# Fitting a minibinder to an IrrE-like protein from Priestia

The site on this target, an IrrE N-terminal-like domain-containing protein from Priestia, posed a mixed chemical problem. Its strands displayed aliphatic and aromatic side chains right beside arginines and aspartates, so a helical minibinder had to cover a greasy surface while accommodating the charges around it.

Target sequence: MDYQYVPTHLEEWISKEYIKRQILTPEDLTIDNIAECFHLDVIIRDGRVYSVEIDGEFVIFLRDEENPQRQKEKFFHELCHILIHSGRQTNMPLLLRELQENQAENFVKYASLPYHMLSYIKEDDVYYTSELFNISVNICRDRMFSVQARKPYKRGYIFHQLVPALSRC

Starting binder: KKNLKERLLKILKQLIKDLKKIKENGGKNPDGISEEMRELIDNVLEDVEKYVTDDDIEIIELAAEVEELLRELEQ

Here is the predicted structure of the unmutated complex.
């Protein structure tokens, strides 16, 4: 088996949900498109960020921010609450357990730079990735570093042991 | 802004329904209002204060009813 990135269960699940809804390229990762695909209502105004379910419909309230990347980060955080805490996914006990261990930070990282879109990343240019995905350089750097660290080495020597340790989700 | 007021109205109606149910059940239950519900009410009322005007009579009346129900439940 060649050195290919192996996604975590959460990464795989997020990409599966995106692909089901035709969220396939970085251009598809806009707040408006994701909200439409997941049947969410998004309201942007000067106020606190929160989400609520009304009659089976979800509404996300976002702060009118000067920084669109931070607004997008907050959107993914609320999306985590909706997708994970609503209890609407079948056979969720394992996935829920992993999220409790990985925290919302992992969800935001994986939802903003999904596994099935990793081919769009330039490994040596975090600013290109940040611009393409419209997310902060810090999230991009963390995601890209984790992807490189988790590529399994082709031969099984001491560096193979190190790679699994670096990829703890 | 028009969509915001429509959503606030729906949320307030649901909150009143939920709070009345808690009142009917929670007269014997000290766990009546969850922290999550209290935080939601605070967030919604803050948005009402910021964006709802004197012309929005129904929203104002529902917000006042939510506040009254909260006072009754905190007794």

All structures and binding effects here came from computed models of the complex rather than from measurements.

## 1. L4E+L40K

With L4E+L40K, predicted binding dropped sharply, and no reliable pose emerged. Binder Leu4 had rested against target Ile43, Arg45 and Phe61, and binder Leu40 against target Tyr50 and Val52. Burying charges on this largely nonpolar surface probably cost too much, since they would have to shed water.

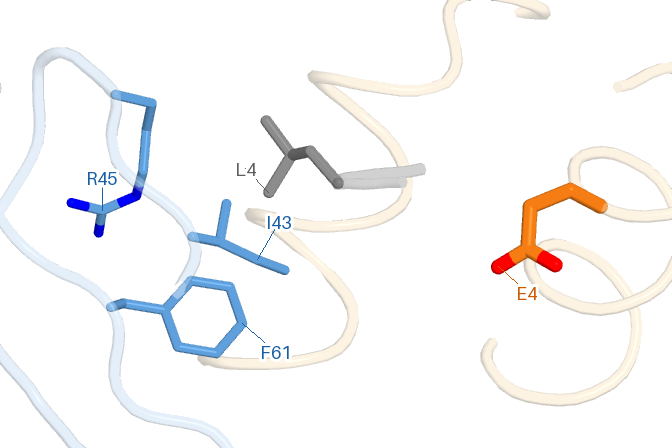
L4E overlaid on the earlier pose, with the old side chain gray, the new one orange, and target Ile43, Arg45 and Phe61 blue. Dashes in these pictures mark polar contacts in a single prediction; a bond that most other predictions lack is treated as absent in the text.

## 2. L40V+N43Q

Next came L40V+N43Q, and modelled affinity worsened greatly. Binder Val40 lost target Tyr50 and only grazed Val52, while binder Gln43 lay against target Arg48 and Tyr50 without asparagine's hydrogen bond to the arginine. Valine may have been too short, though neither swap was tested alone.

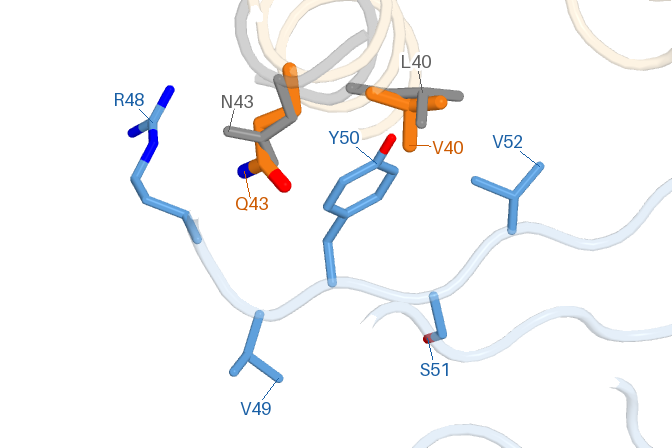
L40V and N43Q beside target Arg48, Tyr50 and Val52.

## 3. L40M+K50F

The L40M+K50F mutant was expected to bind less tightly than the best design so far. Binder Met40 kept target Val52 but lost Tyr50, suggesting a poorer fit than leucine. Binder Phe50 also gave up lysine's salt bridge and hydrogen bond to target Asp46.

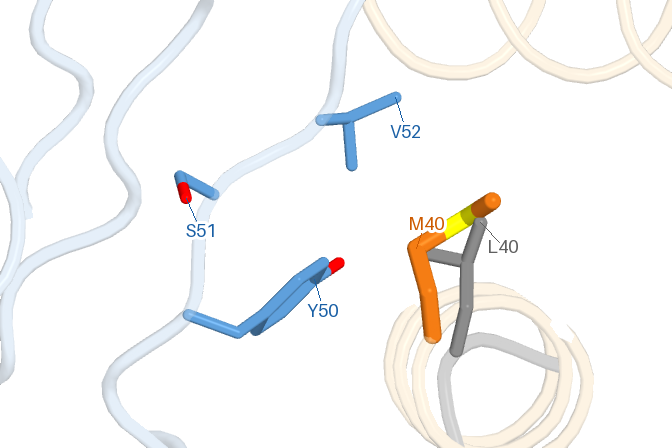
L40M beside target Tyr50, Ser51 and Val52.

## 4. V44A+D47L

Given V44A+D47L, computed binding fell steeply, leaving no trustworthy pose. Binder Val44 had touched target Tyr50, while binder Asp47 had hydrogen-bonded to that tyrosine and paired with target Arg45. Leucine can make neither polar interaction, and alanine offers less packing surface, so both swaps may have hurt.

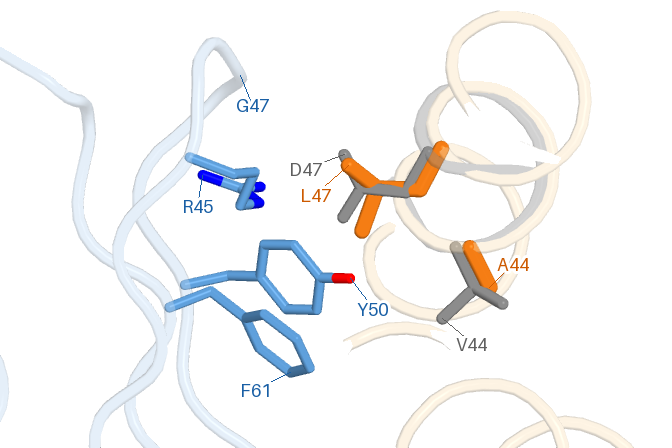
V44A and D47L overlaid on the earlier pose, near target Arg45 and Tyr50.

## 5. K50P+Y51E

For K50P+Y51E, predicted affinity worsened severely, and the binder could not be placed with confidence. Its Lys50 and Tyr51 had hydrogen-bonded to the backbone of target Asp46, with the ring against target Arg45. Proline lacks a backbone amide hydrogen and plausibly distorted the binder's second helix.

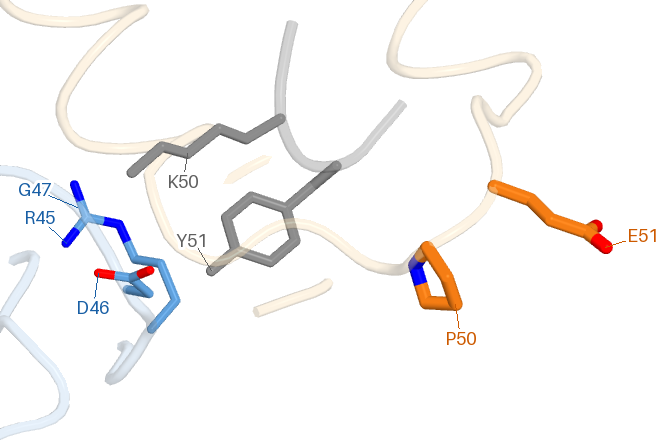
K50P and Y51E overlaid on the earlier pose, near target Arg45 and Asp46.

## 6. L8E+D42A

The L8E+D42A mutant was modelled as binding less tightly. Binder Leu8 had only brushed target Tyr50, whereas glutamate hydrogen-bonded to it and met target Phe61. However, binder Val44 lost that tyrosine, and binder position 42 stayed marginal to target Arg48. Placing a carboxylate among aromatic rings may have cost more than the new bond repaid.

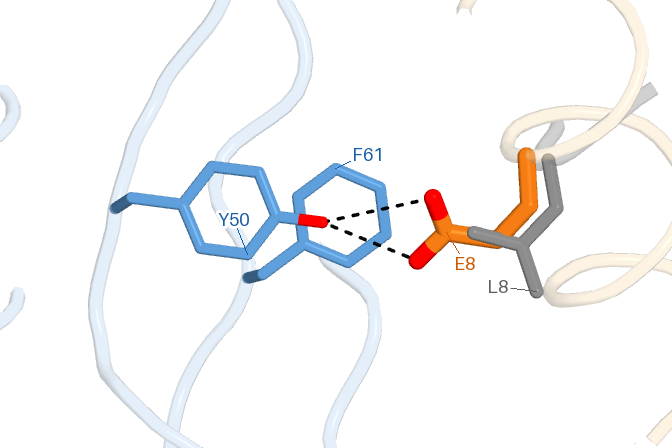
L8E beside target Tyr50 and Phe61.

## 7. R7Q+L40Y

With R7Q+L40Y, predicted binding dropped sharply. Binder Gln7 traded a salt bridge with target Asp41 for a hydrogen bond and reached target Val59, while binder Tyr40 retained target Tyr50 and Val52. These contacts did not explain so large a loss, although tyrosine's bulk may have fitted badly.

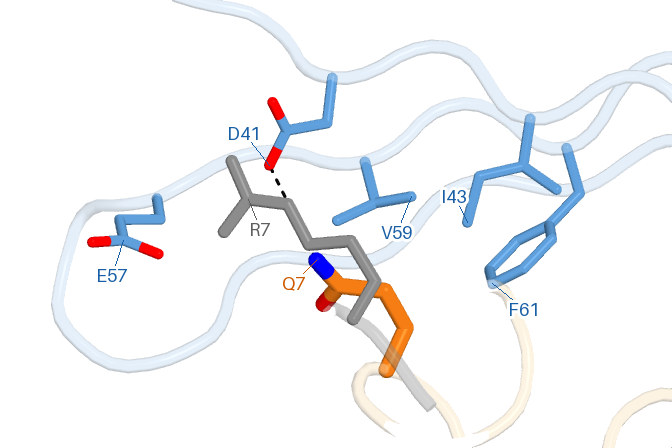
R7Q beside target Asp41, Ile43 and Val59.

## 8. N43M+V44M

Under N43M+V44M, computed affinity was roughly maintained. Binder Met43 leaned on target Arg48 instead of hydrogen-bonding to it, and binder Met44 scarcely reached target Tyr50. A new salt bridge from binder Glu39 to target Arg48 may have compensated. The starting binder remained the best design so far.

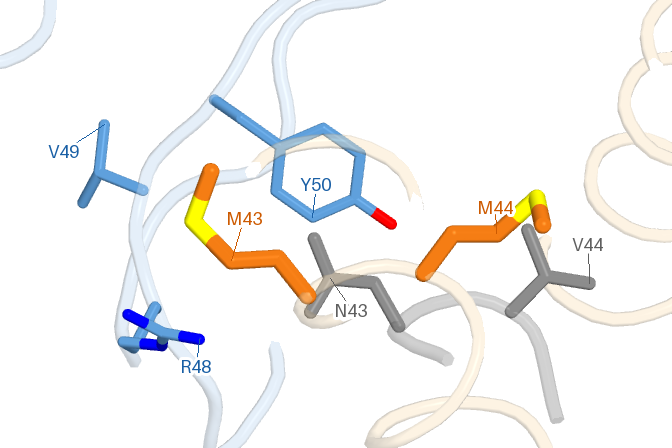
N43M and V44M beside target Arg48 and Tyr50.

## 9. R7A+M37Y

The R7A+M37Y mutant was expected to bind more tightly, and both swaps were carried forward. Binder Ala7 surrendered the salt bridge to target Asp41 and only skimmed target Ile43, Ile54 and Phe61. Binder position 37 had no stable target contact before or after. The contacts left the gain unexplained, but the salt bridge appeared dispensable.

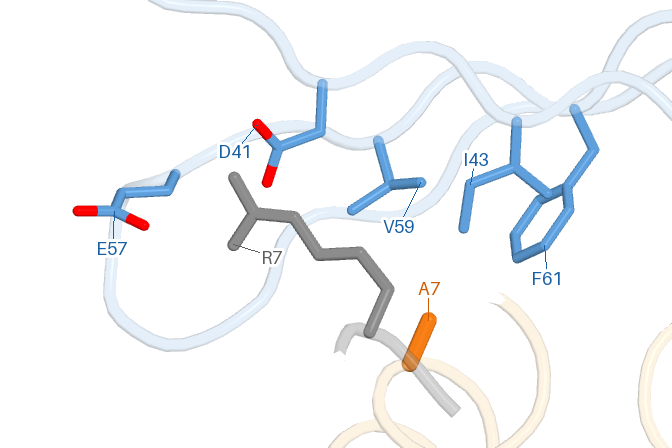
R7A beside target Asp41, Ile43 and Phe61.

## 10. N43S+L70V

Given N43S+L70V, modelled binding stayed about level, and neither swap was kept. Binder Ser43 preserved the packing against target Arg48 and Tyr50 and added a hydrogen bond to the arginine, apparently to little effect. Binder position 70, in the third helix, engaged the target in neither form.

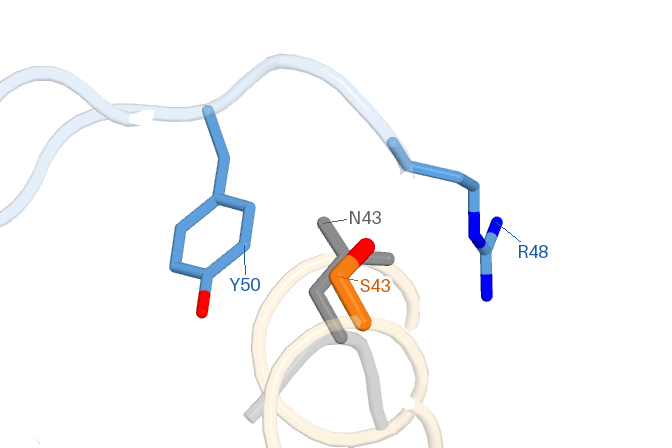
N43S beside target Arg48 and Tyr50.

## 11. A7G+Y51W

After A7G+Y51W, predicted affinity worsened greatly. Binder Gly7 retained only a faint touch on target Ile43. Binder Trp51 lay against target Arg45 and Asp46 but lacked tyrosine's hydrogen bond to the target backbone. Flexible glycine may have loosened the first helix, or the larger ring may have sat awkwardly.

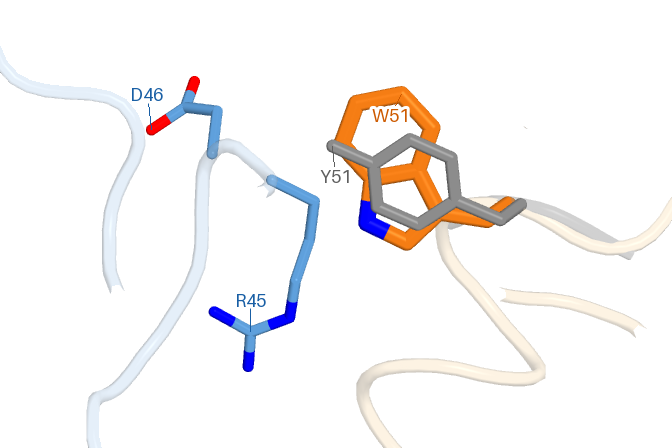
Y51W beside target Arg45 and Asp46.

## 12. I11T+V44L

The I11T+V44L mutant was computed to bind less tightly than the best design so far. Binder Ile11 had spanned target Val52, Ile54 and Phe61, but the smaller, more polar threonine reached only the valine. Binder Leu44 still met target Tyr50, so lost hydrophobic coverage at position 11 seemed the likelier cause.

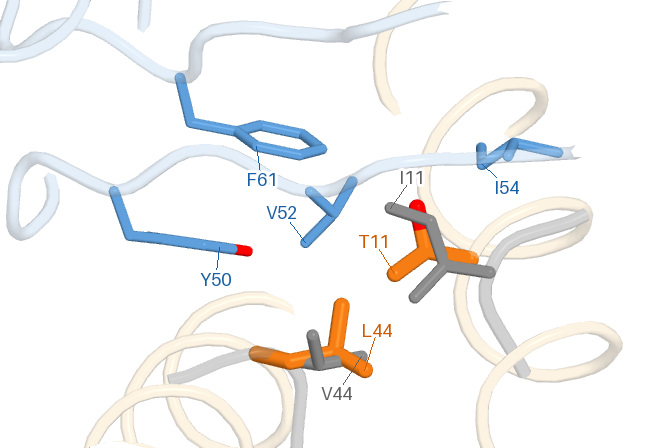
I11T and V44L beside target Tyr50, Val52, Ile54 and Phe61.

## 13. D42I+D47L

With D42I+D47L, predicted binding fell steeply, and no dependable pose remained. Binder Asp42 had held no lasting target contact, whereas binder Asp47 had linked target Arg45 and Tyr50. As in mutant 4, suspicion fell on the loss of that linking carboxylate.

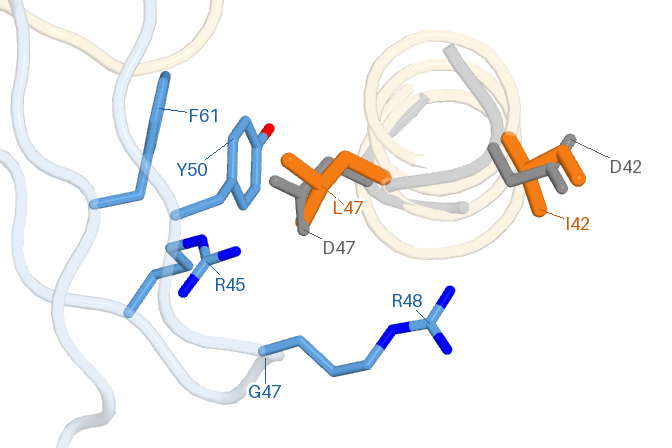
D42I and D47L overlaid on the earlier pose, near target Arg45, Arg48 and Tyr50.

## 14. E36L+D47N

For E36L+D47N, modelled affinity worsened severely. Binder Leu36 exchanged a salt bridge with target Arg97 for packing against it and Gln89. Binder Asn47 kept the hydrogen bond to target Tyr50 but lost the salt bridge to Arg45, and binder Lys50 released the backbone of target Asp46. Because asparagine is nearly aspartate's shape, the result suggested that charge mattered at position 47.

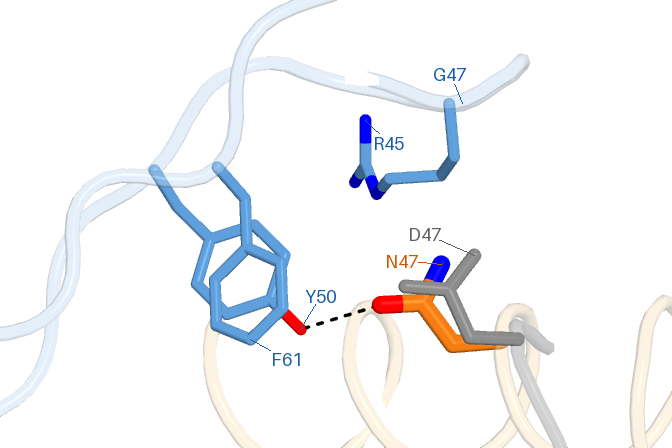
D47N beside target Arg45 and Tyr50.

## 15. K10I+D47A

The K10I+D47A mutant was expected to bind far less tightly and had no convincing pose. Binder Lys10 had rested on target Ile54, and replacing it may have contributed. Still, alanine could not reproduce the polar bonds from binder Asp47 to target Arg45 and Tyr50, again implicating that position.

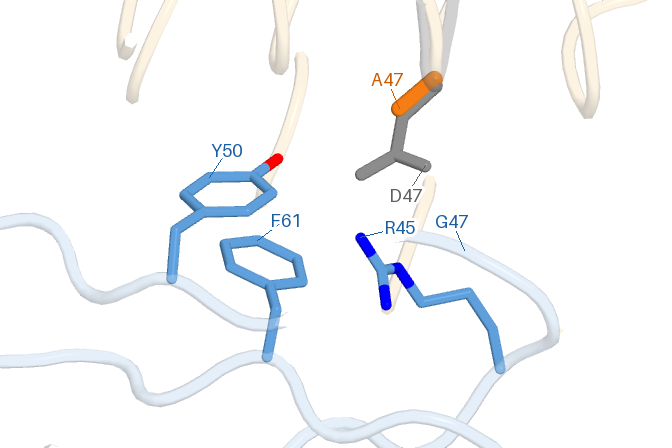
D47A overlaid on the earlier pose, near target Arg45 and Tyr50.

## 16. K2I+E36F

Given K2I+E36F, computed binding rose, and both swaps were kept. Binder Ile2, in a loop, settled against target Asp41, where lysine had made no steady contact. Binder Phe36 abandoned the salt bridge to target Arg97 and lay against Gln89. Added packing at either position may have outweighed the ion pair.

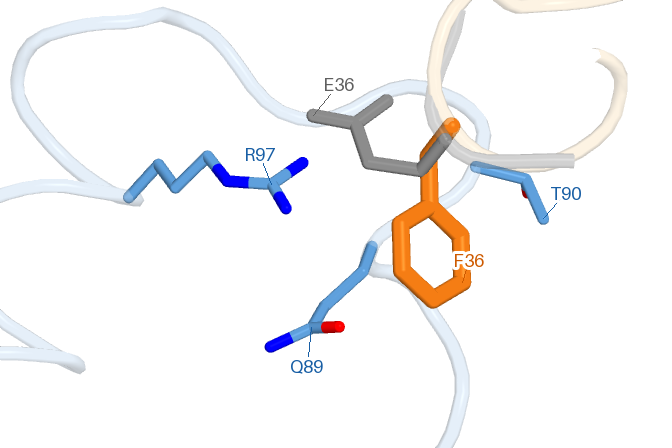
E36F beside target Gln89, Thr90 and Arg97.

## 17. F36T+Y51D

After F36T+Y51D, predicted affinity was roughly maintained, and the swaps were not kept. Binder Thr36 lost target Gln89, binder Asp51 hardly reached target Arg45, and binder positions 50 and 51 no longer bonded to target Asp46. The contacts did not explain why these losses were tolerated.

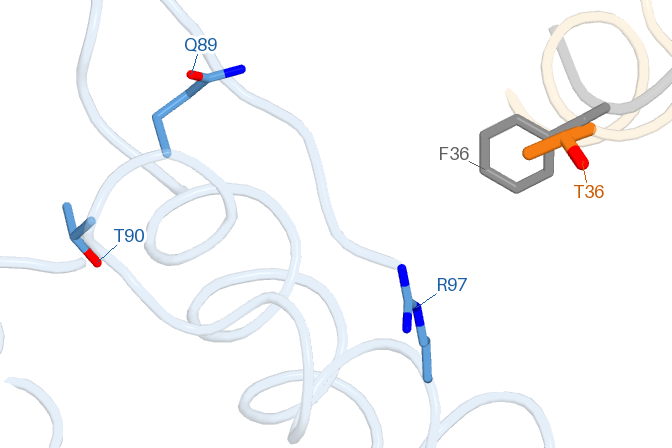
F36T beside target Gln89, Thr90 and Arg97.

## 18. D31E+N43A

The D31E+N43A mutant was modelled as binding more tightly, and both swaps were kept. Binder Ala43 stayed against target Arg48 and Tyr50 without a hydrogen bond, while binder loop position 31 remained without a firm partner. Elsewhere, binder Ala7 gained target Phe61, binder Lys10 formed a salt bridge with target Asp55, and binder Leu4 left target Arg45. Either swap may have let the helices settle differently.

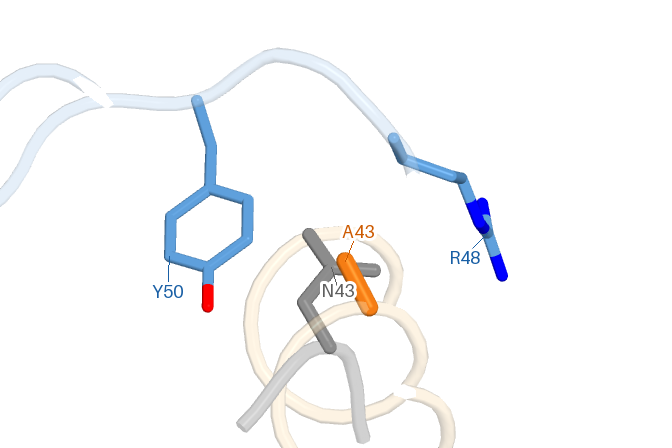
N43A beside target Arg48 and Tyr50.

## What this target wants

Mutant 18 was the best overall. It carried K2I+R7A+D31E+E36F+M37Y+N43A and was predicted to bind far better than the start, with a confidently modelled interface.

Final binder: KINLKEALLKILKQLIKDLKKIKENGGKNPEGISEFYRELIDAVLEDVEKYVTDDDIEIIELAAEVEELLRELEQ

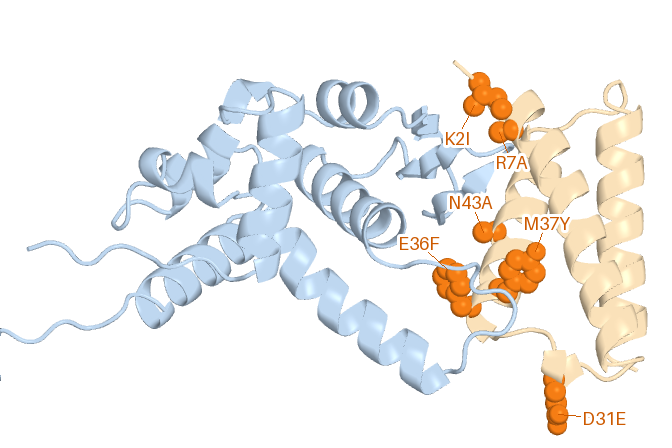
The final complex, with the target pale blue, the binder pale orange, and side chains that differ from the start as orange spheres.

The predictions favored an aliphatic center, with binder Leu4, Ile11 and Leu40 covering target Ile43, Tyr50, Val52, Ile54 and Phe61. Beside it, they favored binder Asp47, whose carboxylate joined target Arg45 and Tyr50. Every mutant that replaced any of these binder residues fared worse, though always with a second swap present.

Around that center, the models favored alanine at binder positions 7 and 43, although 43 tolerated other side chains. They accommodated binder Ile2 against target Asp41, and binder Phe36 and Tyr37 against the target loop at Gln89 and Thr90. The polar bonds from binder positions 7, 36, 50 and 51 appeared negotiable.

The predictions argued against putting charges on the hydrophobic patch, reshaping binder Leu40, neutralizing binder Asp47, or placing proline or glycine within the contacting helices.